User: The target is an IS110 family transposase from Flavobacteriaceae, possibly a single domain: MKNEILKLSLGVDVSKETLAVCLCRLTARLTKEFEDPFEVSNDLSGFKKLVKWLLKNASSPEDIVVVMESTGIYHEALVYHLYGEGFPVSVMQSGRVKRYAQSLDQRSKTDALDSRMLAMLGCERELALWSHQIQYYVS

The starting nanobody, numbered sequentially, is: DVQLVESGGGLVQPGGSLRLSCAASESIAGIDLLAWYRQGPGEQRELVAVIRRTGKTWYADSVKGRFTISRDNAKNMVYLLMSNLRPEDTAVYYCNRIGYEPWGQGTQVTVSS

Computed backbone of the complex, before any changes:
């Protein structure tokens, strides 16, 4: 039985030193399937490992929306790296993430759940994408 | 609060073609998953076709090769080109974002000789 994938979403729980990640697949039956979460380092070496892994799960970067919470400055290097690799990235304010978490009648349990919740959010919602905006002059 | 209004339905003979239109009240450029659904007599609403912001598409097996979904972000339109229509394609067709509750009135397609 074929269960085709409509959308991919990667949730990223960003810490000073580590990235906890979880991939969610939205199927054509409108169900969500999750990969087991894992961690990489929050540095260039970890970013490269993450990108390599993501590209094994999709034919191009644009197929995966990456979702994370704003965490002061610790997410910024990752955001620039993923944007430069062509991934759509959404950086959410903590208040919005908290409201979404509260709306779920979910099996909330551990710190790893935060990356799963973010991945689920990316599959369930249309999120504003981060962009490197350049303000144009009007002379 | 994007409103999506379907049009272009009608009566056609088996083997015929129709193009359905879906006009959006606001920009669709930022909307990723846009879809056509249909509901036949006495049946549940089913997903027929999906188009992503990237242009990638998905089709239900029952319509694959016969239907083509497209989007025109500049005109805020979604289309469904239906070819080689069969009596089984008779349904009310709806355009919507995946995961959103408000439904339009739909547009009736009737395939009958």

Model: All structures and binding effects here are computational predictions, with no experimental measurements behind them.

User: What does p.Trp58Tyr do in the nanobody's CDR2? Trp58 hydrogen-bonds to target Glu4 and lies against Glu4, Leu6 and Ala28.

Model: Predicted affinity decreases, so the parent sequence stays. Tyr58 touches target Met1, Glu4, Ile5 and Leu6 and bonds to the Ile5 backbone. In this setting, those contacts may not compensate for losing the Glu4 hydrogen bond.

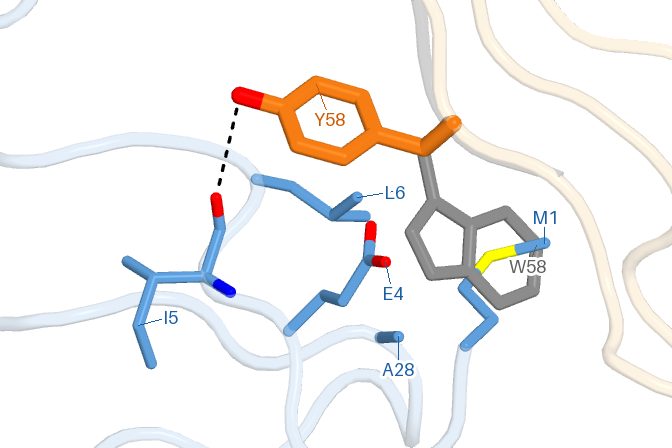
The change p.Trp58Tyr near target Met1, Glu4, Ile5, Leu6 and Ala28, with the old side chain gray, the new one orange and target residues blue. The close-ups each come from a single predicted structure, whose polar contacts are dashed; only those that persist from model to model count as bonds in the text.

User: What about p.Asp32Thr in CDR1? Asp32 makes a backbone hydrogen bond to target Glu126.

Model: Predicted binding is greatly reduced. Thr32 keeps that bond, adds hydrogen bonding to Glu126 and touches target Lys7. However, binder Leu33 loses its backbone bond to Glu126, and binder Lys64 its salt bridge to target Glu4. Threonine's branching may disturb the loop, though the contacts hardly explain so large a drop.

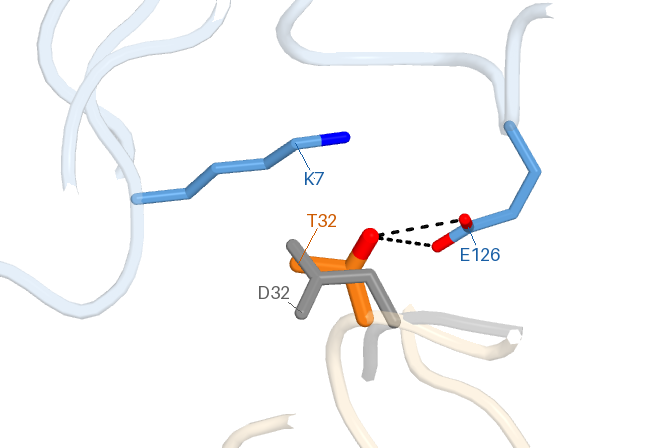
The change p.Asp32Thr beside target Lys7 and Glu126.

User: And p.Gly30Ile/p.Ile31Arg/p.Asp32Phe/p.Arg97Ile? Besides Asp32's backbone bond, the other old residues only graze target Glu126.

Model: This candidate is predicted to diminish binding sharply. It yields no reliable binding arrangement, and the blame cannot be assigned to any single change.

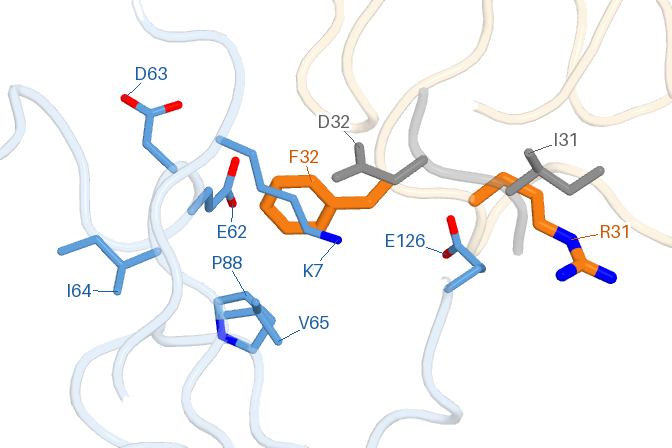
The changes p.Asp32Phe and p.Ile31Arg with target Lys7, Glu62, Asp63, Ile64, Val65, Pro88 and Glu126.

User: How does p.Asp32Ser fare at that same backbone contact with target Glu126?

Model: Predicted binding is essentially unchanged, and the parent sequence stays. Ser32 makes the same contacts as threonine, but binder Leu33 keeps its Glu126 bond, while binder Arg52 and Arg53 gain bonds to the target backbone. The loop may accommodate unbranched serine more easily.

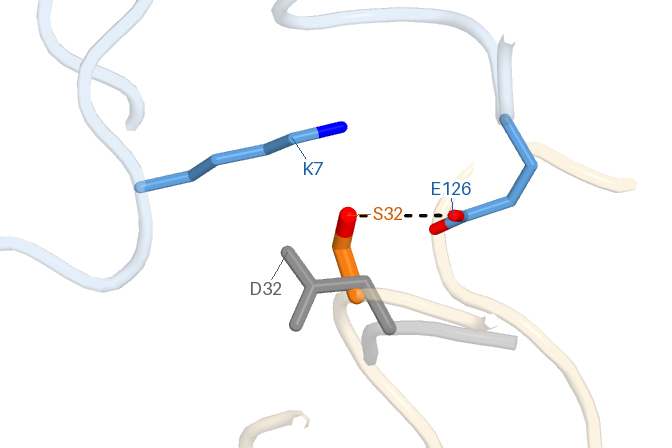
The change p.Asp32Ser beside target Lys7 and Glu126.

User: What if p.Trp58Ser replaces the large ring that contacts target Glu4, Leu6 and Ala28?

Model: Predicted affinity increases, and this becomes the parent sequence. Ser58 retains just the Glu4 hydrogen bond, and the nanobody shifts: its Asp32, Leu33 and Leu47 now meet target Lys7, Leu6 and Met1, respectively. The smaller side chain probably permits this reseating, which seems to outweigh the lost Leu33 backbone bond and Lys64 salt bridge.

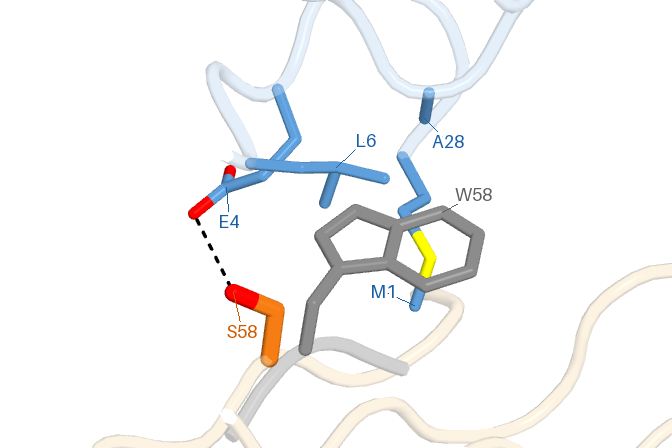
The change p.Trp58Ser near target Met1, Glu4, Leu6 and Ala28.

User: Consider p.Leu33Lys/p.Ser58Ile/p.Tyr59Phe/p.Ile98Leu. Leu33 touches target Leu6, Ser58 bonds to Glu4, Tyr59 brushes Met1, and Ile98 meets Leu6 and Leu30.

Model: Predicted affinity decreases steeply, with no dependable model of the complex. Placing lysine's charge against hydrophobic target Leu6 is a plausible cause, but this candidate does not isolate it.

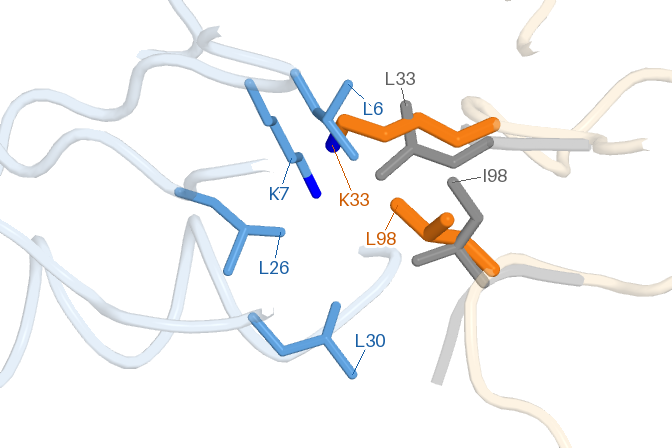
The changes p.Ile98Leu and p.Leu33Lys, laid onto the parent sequence's pose, with target Leu6, Lys7, Leu26 and Leu30.

User: What happens with p.Gly99Leu in CDR3? Gly99 scarcely reaches target Leu30.

Model: The change is predicted to boost binding and is carried forward. Leu99 rests against target Leu26, Leu30 and Glu124, probably covering greasy surface that glycine leaves exposed. That apparently outweighs the loss of hydrogen bonds from binder Asp32 to target Glu126 and binder Lys56 to target Ser59.

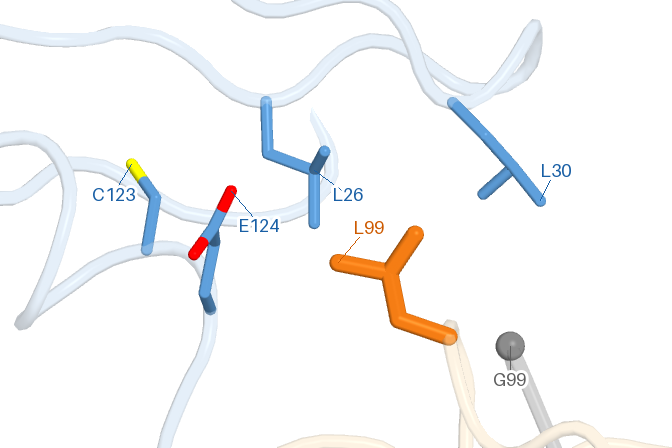
The change p.Gly99Leu with target Leu26, Leu30, Cys123 and Glu124.

User: And p.Tyr59Met, where the CDR2 tyrosine only skims target Met1?

Model: Predicted binding is about the same, so Tyr59 stays. Methionine also makes only marginal contact. Elsewhere, binder Ile31 gains contact with target Glu126 while binder Ile98 leaves target Leu30, with no evident net effect.

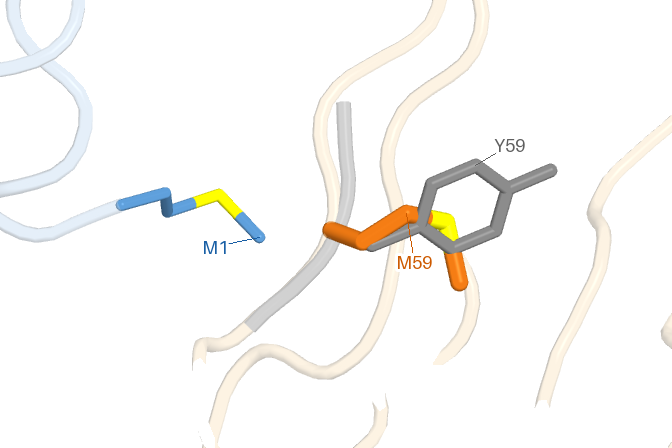
The change p.Tyr59Met near target Met1.

User: Does a polar side chain, p.Tyr59Gln, alter that faint contact with target Met1?

Model: Predicted affinity holds roughly steady, and the change is not kept. Gln59 remains at the fringe, which probably explains why aromatic, hydrophobic and polar residues are all tolerated.

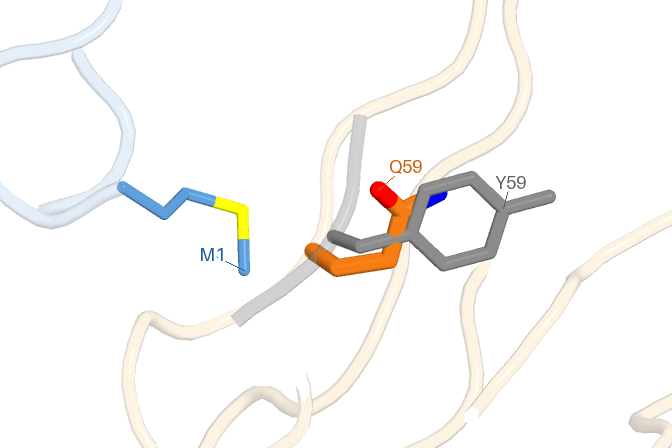
The change p.Tyr59Gln near target Met1.

User: What about p.Arg52Trp? In CDR2, Arg52 forms a salt bridge with target Glu4 and hydrogen-bonds to the backbone of Ile5 and Leu6.

Model: Predicted binding is severely reduced. Trp52 touches target Leu6 and bonds to its backbone, but the Glu4 and Ile5 links disappear, as do binder Asp32's contacts with target Lys7 and Glu126. A neutral, rigid ring probably cannot replace arginine's charge and spread of hydrogen-bond donors.

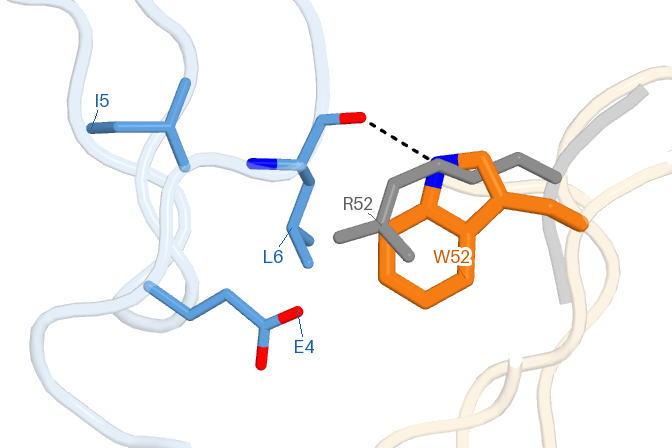
The change p.Arg52Trp with target Glu4, Ile5 and Leu6.

User: How about p.Ser58Glu? Ser58 currently touches target Met1 and hydrogen-bonds to Glu4.

Model: Predicted affinity decreases drastically, and no credible bound arrangement emerges. Repulsion is a likely reason, since the change puts a negative charge beside target Glu4.

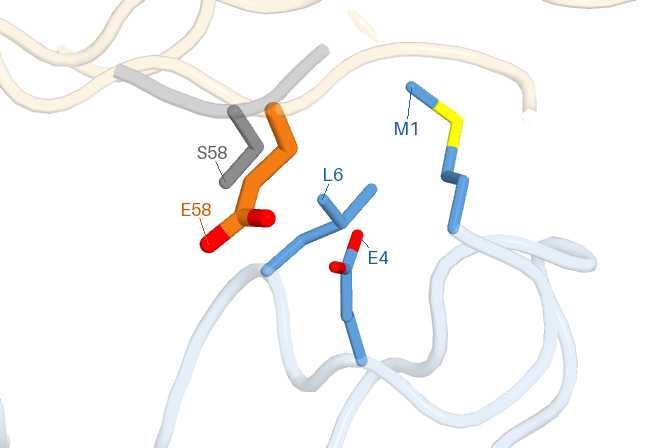
The change p.Ser58Glu near target Met1, Glu4 and Leu6.

User: And the neutral p.Ser58Asn, at the same contacts with target Met1 and Glu4?

Model: It is predicted to diminish binding, so serine stays. Asn58 keeps both contacts and adds target Leu6, but binder Arg52 loses its Glu4 salt bridge while gaining a bond to the target Asp63 backbone. Preserving the hydrogen bond at position 58 may not suffice when that neighboring charge pair is disturbed.

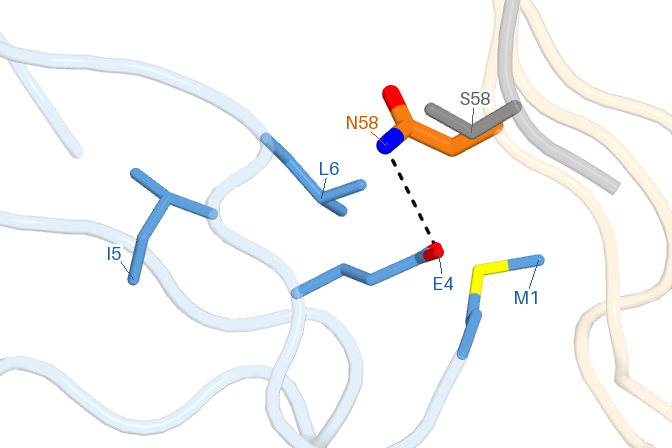
The change p.Ser58Asn with target Met1, Glu4, Ile5 and Leu6.

User: What does p.Glu101Lys do? This CDR3 glutamate has no consistent contact with the target.

Model: Predicted binding is effectively unchanged, and the parent sequence stands. Lys101 makes no lasting contact either, so the reversed charge is probably too distant to matter.

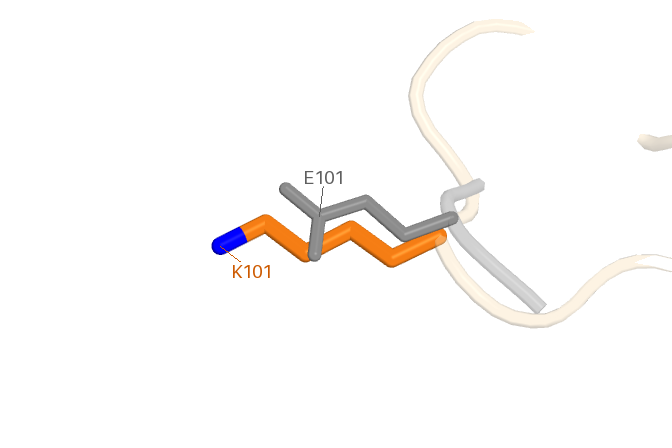
The change p.Glu101Lys, with no target residue close enough to be drawn.

User: Consider p.Asp32Tyr/p.Gly55Leu/p.Ser58Tyr/p.Ile98Val. Asp32 now forms a salt bridge with target Lys7 but sits against the like-charged Glu126. Gly55 has no steady partner, Ser58 contacts target Met1 and Glu4, and Ile98 touches target Leu30.

Model: Predicted binding is improved, making this the parent sequence. Tyr32 lies against target Lys7 and makes a backbone bond to Glu126, which binder Ile31 and Leu33 also engage. Tyr58 covers target Glu4, Leu6 and Ala28. Leu55 stays clear of the target, Val98 only grazes it, and binder Arg97 loses a salt bridge to Glu126.

Relief of charge repulsion and broader aromatic contact may help, but no change can be credited alone. Tyr58 lowers predicted affinity in the starting sequence, so its effect may depend on its surroundings.

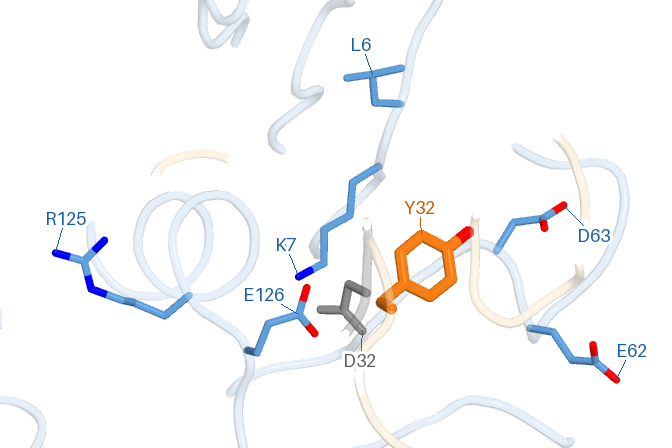
The change p.Asp32Tyr with target Leu6, Lys7, Glu62, Asp63, Arg125 and Glu126.

User: What about p.Leu33Lys by itself? Leu33 nestles against target Leu6 and Lys7 and makes a backbone bond to Glu126.

Model: Predicted affinity decreases dramatically, leaving no trustworthy placement of the nanobody. Lysine would probably bury a charge against target Leu6 and repel Lys7. It may also account for the poor prediction for the earlier combination containing it.

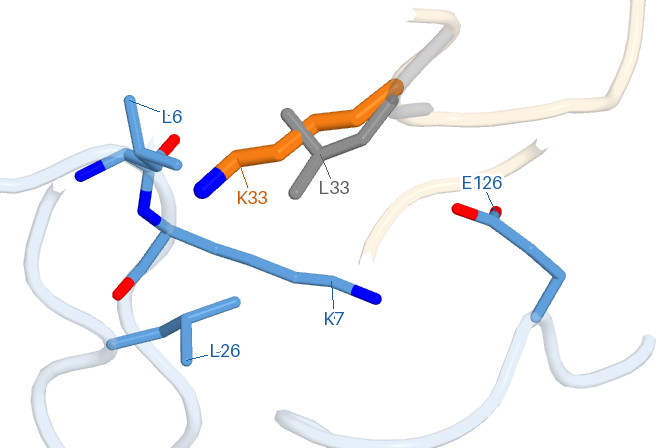
The change p.Leu33Lys, laid onto the parent sequence's pose, with target Leu6, Lys7, Leu26 and Glu126.

User: And p.Tyr58Val, replacing the ring that covers target Glu4, Leu6 and Ala28?

Model: Predicted binding is reduced, so tyrosine stays. Val58 touches target Met1, Glu4 and Leu6 but misses Ala28, and binder Arg52 loses its Glu4 salt bridge. As with asparagine, that loss may matter more than the contacts gained elsewhere.

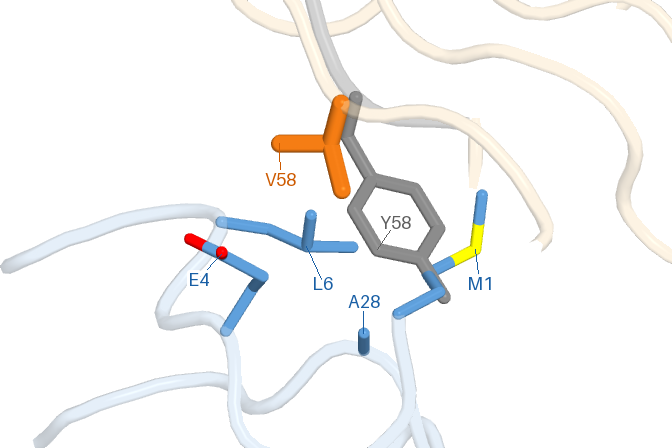
The change p.Tyr58Val with target Met1, Glu4, Leu6 and Ala28.

User: Which candidate is best overall?

Model: Relative to the start, it carries p.Asp32Tyr/p.Gly55Leu/p.Trp58Tyr/p.Ile98Val/p.Gly99Leu, with a confidently modelled interface and greatly improved predicted binding: DVQLVESGGGLVQPGGSLRLSCAASESIAGIYLLAWYRQGPGEQRELVAVIRRTLKTYYADSVKGRFTISRDNAKNMVYLLMSNLRPEDTAVYYCNRVLYEPWGQGTQVTVSS

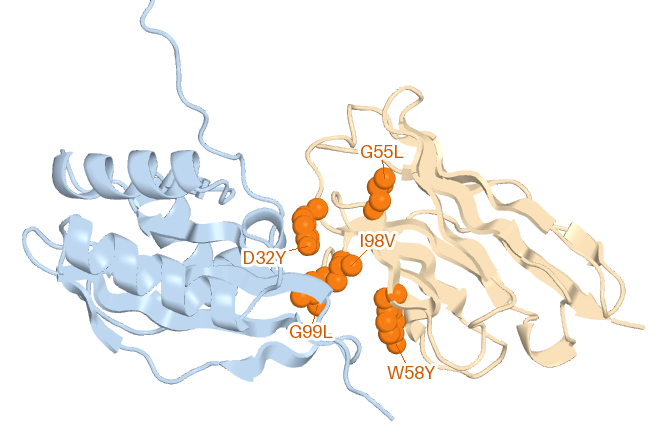
The whole final complex, with the target pale blue, the binder pale orange and side chains that differ from the start as orange spheres.

User: What does this target want from a binder?

Model: The predictions favor hydrophobic cover for target Leu6, supplied by binder Leu33, Val50 and Tyr58, and a leucine at binder position 99 reaching toward target Leu26. They favor arginine at binder position 52, pairing with target Glu4 and bonding to the adjacent backbone. In the best model, binder Tyr32, Leu33 and Tyr100 hold target Glu126 through backbone hydrogen bonds, while binder Lys56 pairs with target Asp63.

Binder position 58 depends on context, with serine favored alone and tyrosine within the final combination. Positions 59 and 101 tolerate the changes tried. The predictions argue against threonine at 32, lysine at 33, tryptophan at 52 and glutamate at 58, and more mildly against asparagine or valine at 58, where both cost Arg52 its salt bridge.